Scientist: How does a binder cover exposed hydrophobic side chains when acidic groups and backbone atoms beside them need polar partners? That is the problem at this site on the DUF3263 domain-containing protein from Mycolicibacterium hippocampi.

The target sequence is: MQRMQTCSDINAEHQPDDVERAMIEFVRRWHSYGGGPACTIFVEFGITERDFFSRTLALLKTDYTAARLSSATIALMQNVCLWRLDAR

The starting minibinder, of 92 residues, is: MSIEEELKEADEVLEERKRLLYEYLPLLVRMWARGPGGEIKASYTKLVAYWQLARHYARKGDDEKAREYYEKFMKQADEALEVFAREIEENA

Here is the predicted structure of the unmutated complex.
């Protein structure tokens, strides 16, 4: 039986697919606005905001992300993901 | 039709469905807050899941499974549109 990839399956060497890259970019664009509306996240990605921010938090820990974004930007994005996960 | 062409078609259909949801988003948000419209959510979640599975298997080189989920995606796209139209008519 096939399982959806979870955040526990994402190691530092993971290469994001197109959807995962779009998730990173969405949080990059929206982090200074609190991470983005849950309804927009649902339309764009078809998943709950909890799943979205949990998966994106894992993607932010990869070498892919570290190579492309400053550590300061990554920290801000991680903070908003954690904040959205705690607010539930 | 090649799996690459089928996935491109599926991408275009999904983008069309996203545009439709955005067009009605203020109504949908109000409906979802009251309770109605859950079938729109469930059918759309299923549509996106089939889309992701088709792409997943295509990346793995399993074109037969990729086509299986492409076919499920296209059938679900028709069903999701019917659900959308019905729920909007009932709650607009």
């Amino acid at each position: 039986m096939q399982r959806m990839q979870t955040c526990s399956d994402i190691n530092a060497e993971h290469q994001p697919d197109d959807v995962e890259r779009a998730m990173i970019e969405f949080v990059r664009r929206w982090h200074s606005y609190g991470g983005g509306p849950a309804c927009t996240i649902f339309v764009e990605f078809g998943i709950t905001e909890r799943d979205f921010f949990s998966r994106t938090l894992a993607l932010l820990k990869t070498d892919y992300t570290a190579a492309r974004l400053s550590s300061a930007t990554i920290a801000l994005m991680q903070n908003v993901c954690l904040w959205r996960l705690d607010a539930r | 039709m090649s799996i690459e062409e089928e996935l491109k078609e599926a991408d275009e259909v999904l983008e069309e469905r996203k545009r439709l949801l955005y067009e009605y988003l203020p109504l949908l948000v109000r409906m979802w807050a009251r309770g109605p419209g859950g079938e729109i959510k469930a059918s759309y979640t299923k549509l996106v899941a089939y889309w992701q599975l088709a792409r997943h298997y295509a990346r793995k080189g399993d074109d037969e499974k990729a086509r299986e989920y492409y076919e499920k995606f296209m059938k679900q796209a028709d069903e999701a549109l019917e659900v959308f139209a019905r729920e909007i008519e009932e709650n607009a």

Colleague: Every structure here is computed, and every effect is judged by a predicted interface score, with nothing measured in a lab. On the binder's first helix, K18, L21 and Y22 surround target V43, while K18 forms a salt bridge and Y22 a hydrogen bond with target E44. Binder W32, K41 and Y44 lie against target F42. Farther along the second helix, R55 and R59 pair with target D18 and D17, respectively.

Scientist: That design is our first parent sequence. What happens in a trial of K to I at position 18 and W to Y at position 32?

Colleague: The pair is predicted to be very harmful, leaving no reliable binding pose. Isoleucine cannot form a salt bridge with target E44, and tyrosine offers target F42 a smaller ring. Either loss could be responsible.

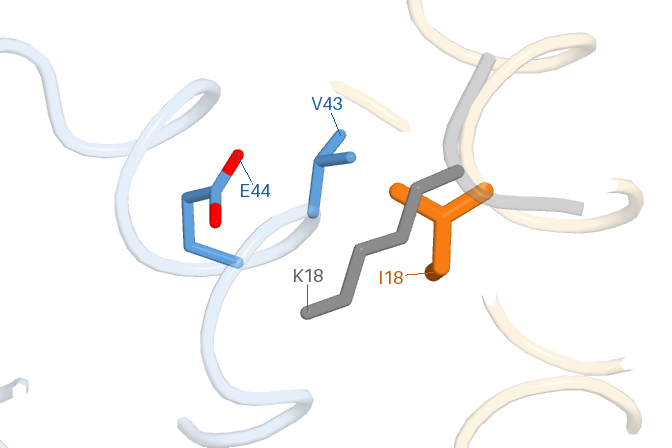
K to I at position 18 is overlaid on the parent pose near target V43 and E44, with the old side chain gray, the new one orange and target residues blue. Here and below, any dashes link polar atoms that lie close in one sampled model; the text follows the consensus of the predictions, so the two can differ.

Scientist: What about W to V at position 32 with Y to L at position 44?

Colleague: That is far inferior by the score, and the binder's placement becomes uncertain. Both original rings rest on target F42, and binder Y44 also hydrogen-bonds to the backbone of target V43. Smaller aliphatic side chains probably cover less, and leucine cannot supply that bond.

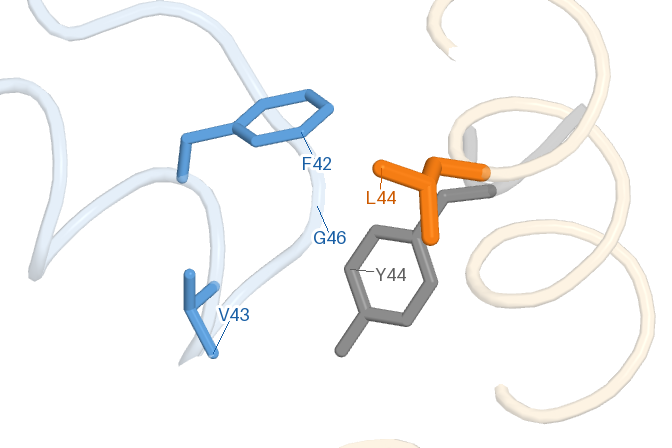
Y to L at position 44 is overlaid on the parent pose beside target F42, V43 and G46.

Scientist: And K to Y at position 41 with V to E at position 48?

Colleague: These mutations are expected to hurt badly, and no convincing complex emerges. Binder K41 lies against target F42, and V48 against target G46. Burying a carboxylate against glycine may be costly, or the tyrosine may not fit.

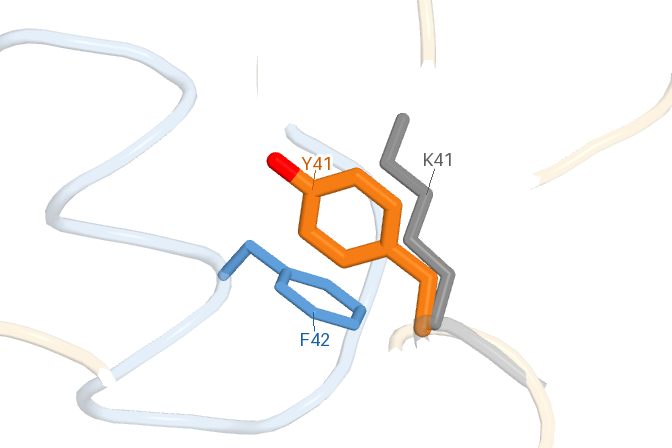
K to Y at position 41 is overlaid on the parent pose beside target F42.

Scientist: Suppose we combine K to I at position 18, Y to M at position 22, T to F at position 45 and K to R at position 60?

Colleague: The result is far inferior by the score, with no dependable pose. Binder K18 and Y22, both polar partners of target E44, disappear together. Phenylalanine might also crowd target F42 and G46, which threonine only grazes.

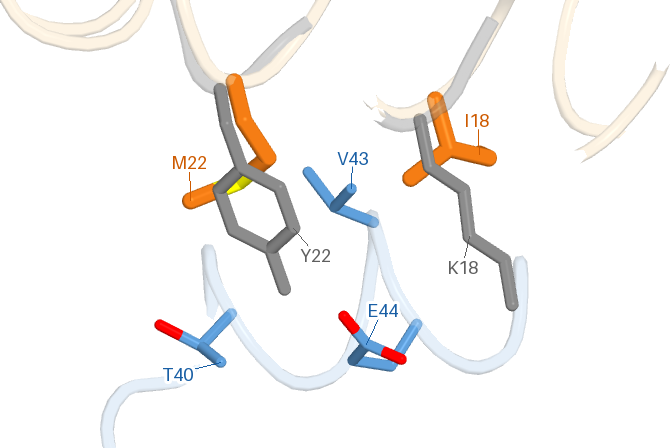
Y to M at position 22 and K to I at position 18 are overlaid on the parent pose near target T40, V43 and E44.

Scientist: How about W to Y at position 51, Q to N at position 52 and R to K at position 59?

Colleague: This set is predicted to be helpful and gives the new parent sequence. Binder position 59 switches its salt bridge from target D17 to D18, though near the positive target R21, and binder T45 gains a hydrogen bond to the backbone of target G46. However, position 51 leaves target V19, binder R55 loses its salt bridge, and K18 loses some contact with target E44. These mixed changes don't clearly explain the gain.

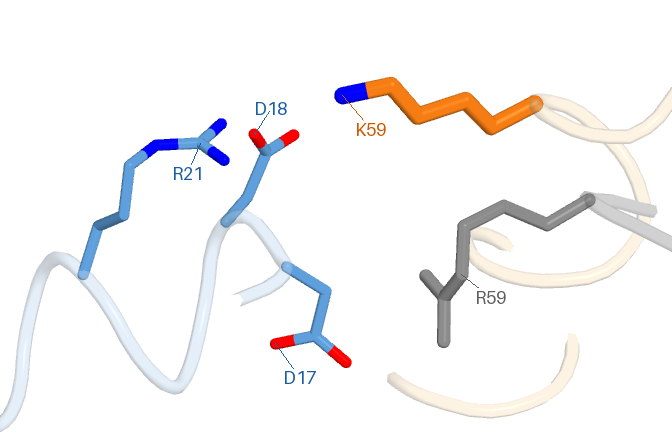
R to K at position 59 is shown with target D17, D18 and R21.

Scientist: What follows from R to Q at position 19 and Y to H at position 44?

Colleague: The variant is superior by the score, so both mutations carry forward. Histidine keeps tyrosine's contacts with target F42 and V43, including the backbone hydrogen bond, but leaves target G46. Binder K18 now rests against target E44, and V48 reaches target F45. A smaller ring may let the helices settle better, although Q19, without lasting target contact, could contribute too.

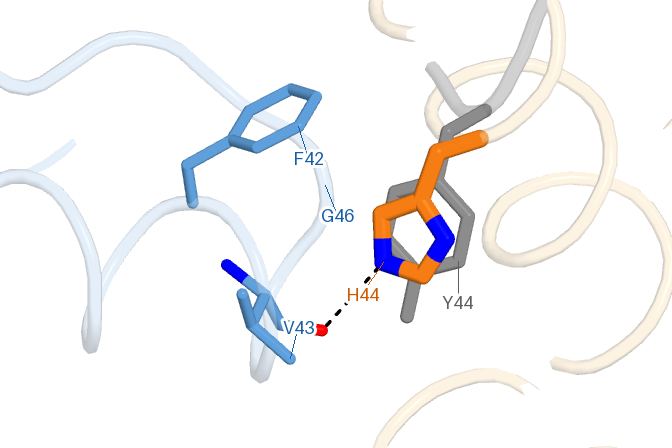
Y to H at position 44 is shown with target F42, V43 and G46.

Scientist: And A to S at position 49 with A to Q at position 92?

Colleague: They are predicted to be harmless, scoring about the same. Neither position holds a contact with the target before or after, which probably explains it. The parent sequence stays as it is.

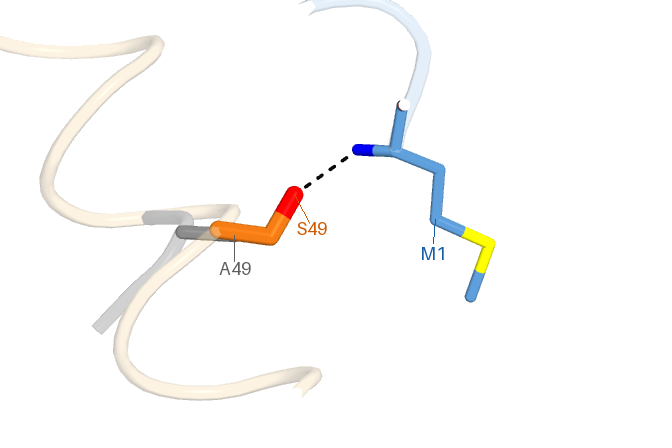
A to S at position 49 is shown with target M1.

Scientist: What of Y to N at position 22, H to K at position 44 and T to E at position 45?

Colleague: Together they are expected to hurt greatly, and the pose is unresolved. The original side chains hydrogen-bond to target E44 and the backbone at target V43 and G46. The replacements are polar too, but presumably lack the reach or geometry.

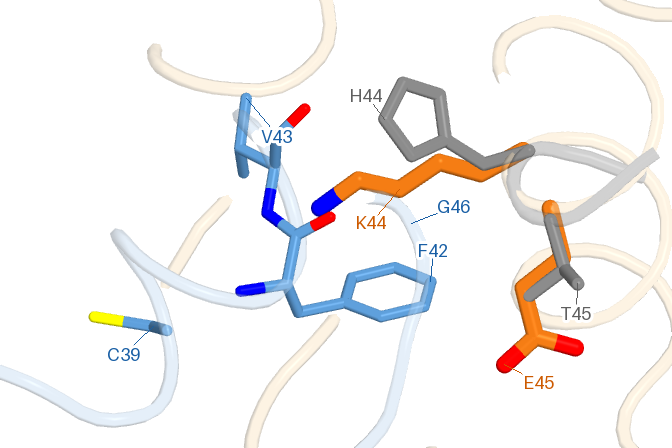
H to K at position 44 and T to E at position 45 are overlaid on the parent pose near target C39, F42, V43 and G46.

Scientist: Another trial has K to Y at position 18, K to F at position 41, T to K at position 45 and V to H at position 48. How does it fare?

Colleague: It is far inferior by the score and has no trustworthy pose. Tyrosine removes the charge facing target E44, while bulkier side chains may crowd target F42, F45 and G46.

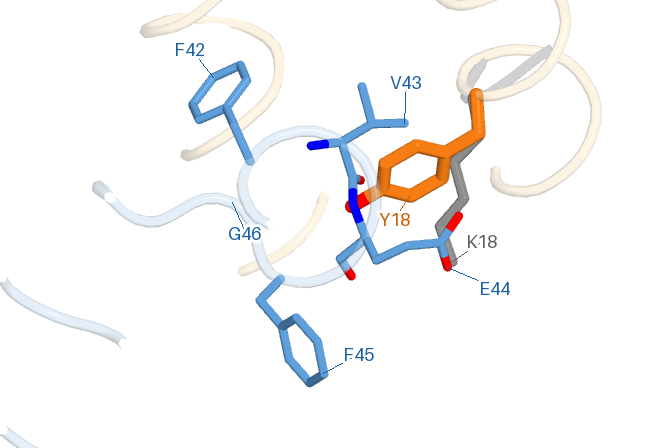
K to Y at position 18 is overlaid on the parent pose beside target F42 through G46.

Scientist: What about K to R at position 18, L to M at position 21 and Y to F at position 22?

Colleague: These are predicted to be very harmful, although a pose survives. Arginine keeps the salt bridge to target E44, and methionine adds contact with target F42. Phenylalanine still covers target V43 but cannot hydrogen-bond to target E44. That makes the missing hydroxyl a suspect, though it isn't isolated, and binder K59 also loses some contact with target D18.

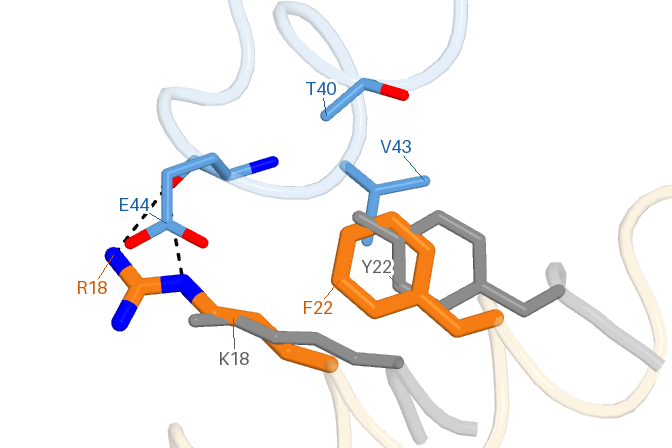
K to R at position 18 and Y to F at position 22 are shown with target T40, V43 and E44.

Scientist: And Y to W at position 51, N to Q at position 52, K to R at position 59 and D to E at position 78?

Colleague: By the score this is far inferior, and placement is uncertain. It alters binder N52, against target V19, and K59, paired with target D18. Yet three mutations simply restore starting residues, and position 78 has no regular target contact, so the contacts don't explain so large a drop.

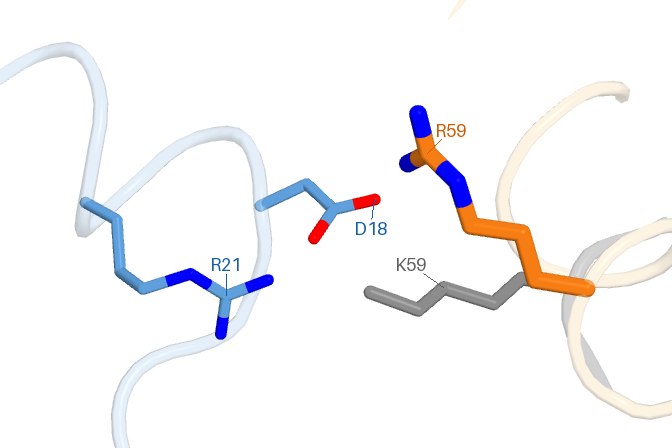
K to R at position 59 is overlaid on the parent pose near target D18 and R21.

Scientist: How about K to Y at position 18, H to L at position 44, N to F at position 52 and K to P at position 59?

Colleague: That combination is expected to hurt severely, with no credible complex. It removes the charges paired with target E44 and D18 and the ring bonded to the backbone of target V43. Proline may also distort the second helix.

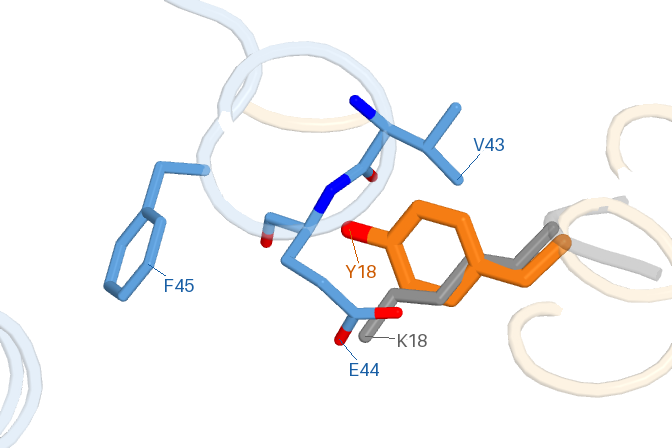
K to Y at position 18 is overlaid on the parent pose near target V43, E44 and F45.

Scientist: What comes of E to M at position 6, P to K at position 36, T to S at position 45 and Y to R at position 51?

Colleague: They are expected to help, and all enter the parent sequence. The pose shifts, with serine keeping threonine's bond to the backbone of target G46 while settling against target F42. Binder R51 takes over the salt bridge to target D18 from K59, and binder V29 meets target C39. Positions 6 and 36 still make no lasting contact, so S45 and R51 seem the likelier contributors, though neither is tested alone.

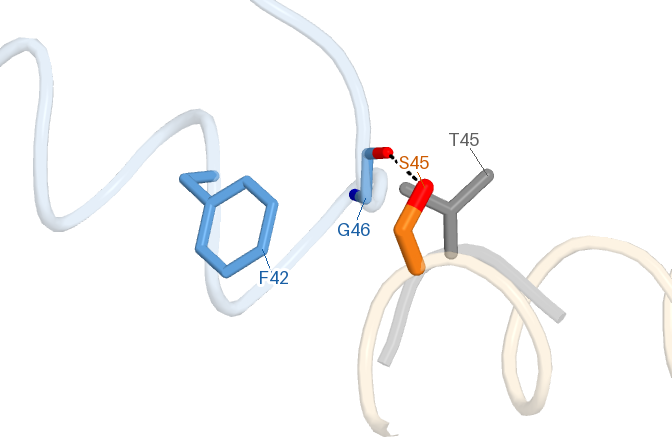
T to S at position 45 is shown with target F42 and G46.

Scientist: And K to H at position 18 with Y to H at position 22?

Colleague: The pair is predicted to be very harmful, leaving the pose in doubt. Histidine is shorter than either original and mostly neutral, so it probably replaces neither the salt bridge nor the hydrogen bond to target E44.

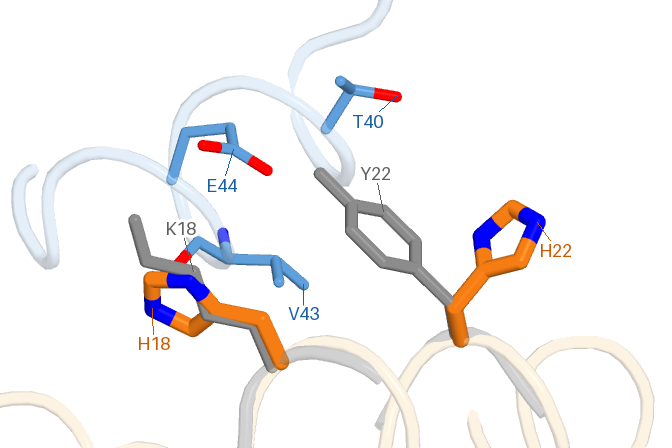
K to H at position 18 and Y to H at position 22 are overlaid on the parent pose near target T40, V43 and E44.

Scientist: What about K to Q at position 18, L to Y at position 21, L to I at position 25 and K to R at position 41?

Colleague: This is far inferior by the score, despite retained contacts with target C39, F42 and V43. Glutamine bonds to the backbone of target V43 and E44 but loses the salt bridge, suggesting that charge matters here. Target D18 also switches from binder R51 to R55, so the cause remains open.

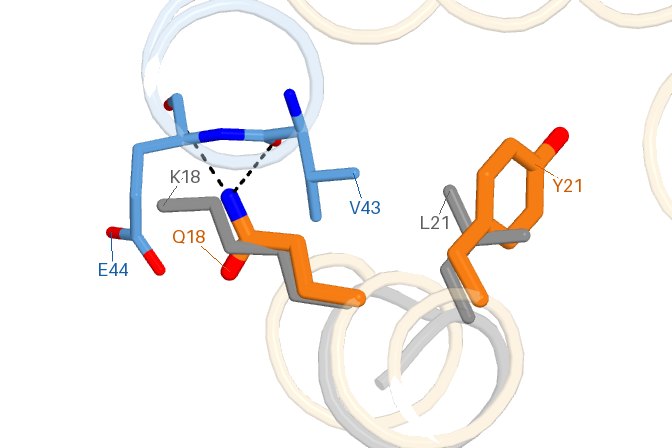
K to Q at position 18 and L to Y at position 21 are shown with target V43 and E44.

Scientist: Suppose we take Y to W at position 22, H to A at position 44 and S to R at position 45?

Colleague: They are expected to hurt badly, and no clear pose remains. Tryptophan lacks the hydroxyl serving target E44, alanine gives up the ring against target F42 and V43, and arginine may be too large beside target G46.

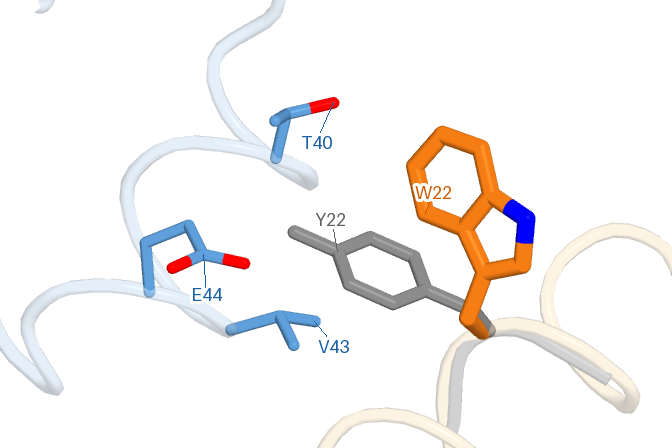
Y to W at position 22 is overlaid on the parent pose near target T40, V43 and E44.

Scientist: And K to Y at position 18 with R to K at position 51?

Colleague: That is predicted to be very harmful, with no reliable placement. Lysine keeps the charge facing target D18, though with less reach. Tyrosine forfeits the salt bridge to target E44, plausibly the greater cost.

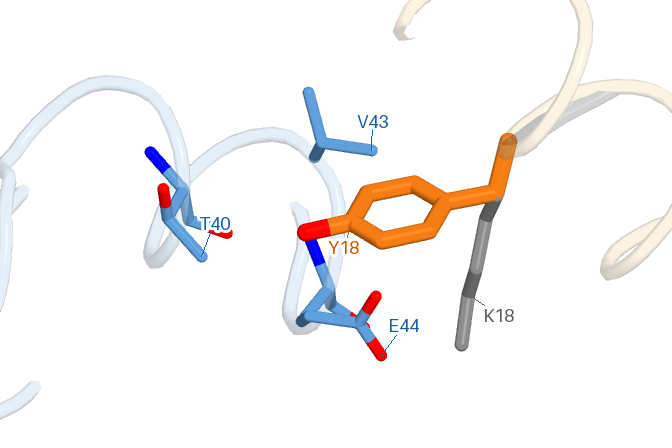
K to Y at position 18 is overlaid on the parent pose near target T40, V43 and E44.

Scientist: What of K to E at position 18, Y to I at position 22, H to Y at position 44 and N to A at position 52?

Colleague: The variant is far inferior by the score, and its pose is uncertain. Glutamate probably repels target E44, isoleucine cannot hydrogen-bond to it, and alanine offers target V19 less surface. Tyrosine at position 44 supports a pose in earlier designs, so it is less suspect.

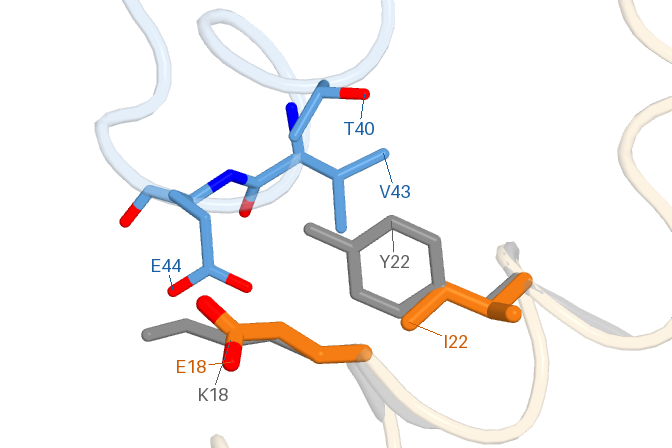
Y to I at position 22 and K to E at position 18 are overlaid on the parent pose near target T40, V43 and E44.

Scientist: Which design is best overall?

Colleague: The one carrying the mutations from the fifth, sixth and thirteenth trials. It is far superior to the start by the score, and its interface is predicted with confidence.

Its sequence is: MSIEEMLKEADEVLEERKQLLYEYLPLLVRMWARGKGGEIKASHSKLVAYRNLARHYAKKGDDEKAREYYEKFMKQADEALEVFAREIEENA

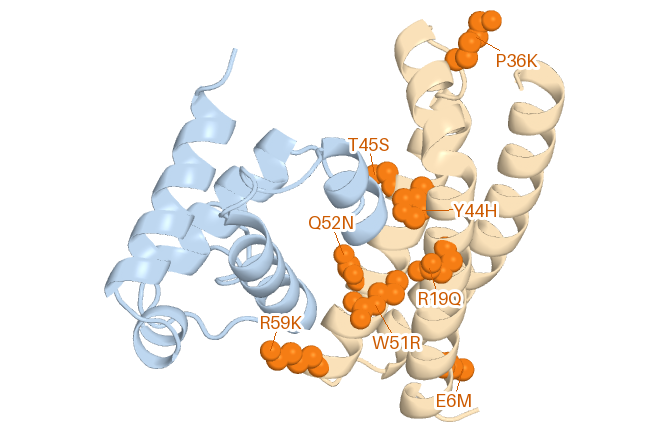
The final complex shows the target in pale blue and the binder in pale orange, with side chains that differ from the start as orange spheres.

Scientist: So what does this target want from a binder?

Colleague: The predictions favor hydrophobic cover over target C39, F42 and V43, supplied by binder L21, L25, V29, W32 and the long side chain of K41. Beside it, they favor lysine at position 18 and tyrosine at position 22, offering target E44 a charge and a hydroxyl. Every trial altering either fares much worse, though always with other mutations present.

On the second helix, they favor compact groups near the target backbone: H44 and S45 for hydrogen bonds, and V48 for nonpolar contact. Target D18 suits a positive partner, here binder R51. They argue against bulky or charged residues at positions 45 and 48, losing the polar ring at position 44, and assuming that similar side chains are interchangeable around target E44.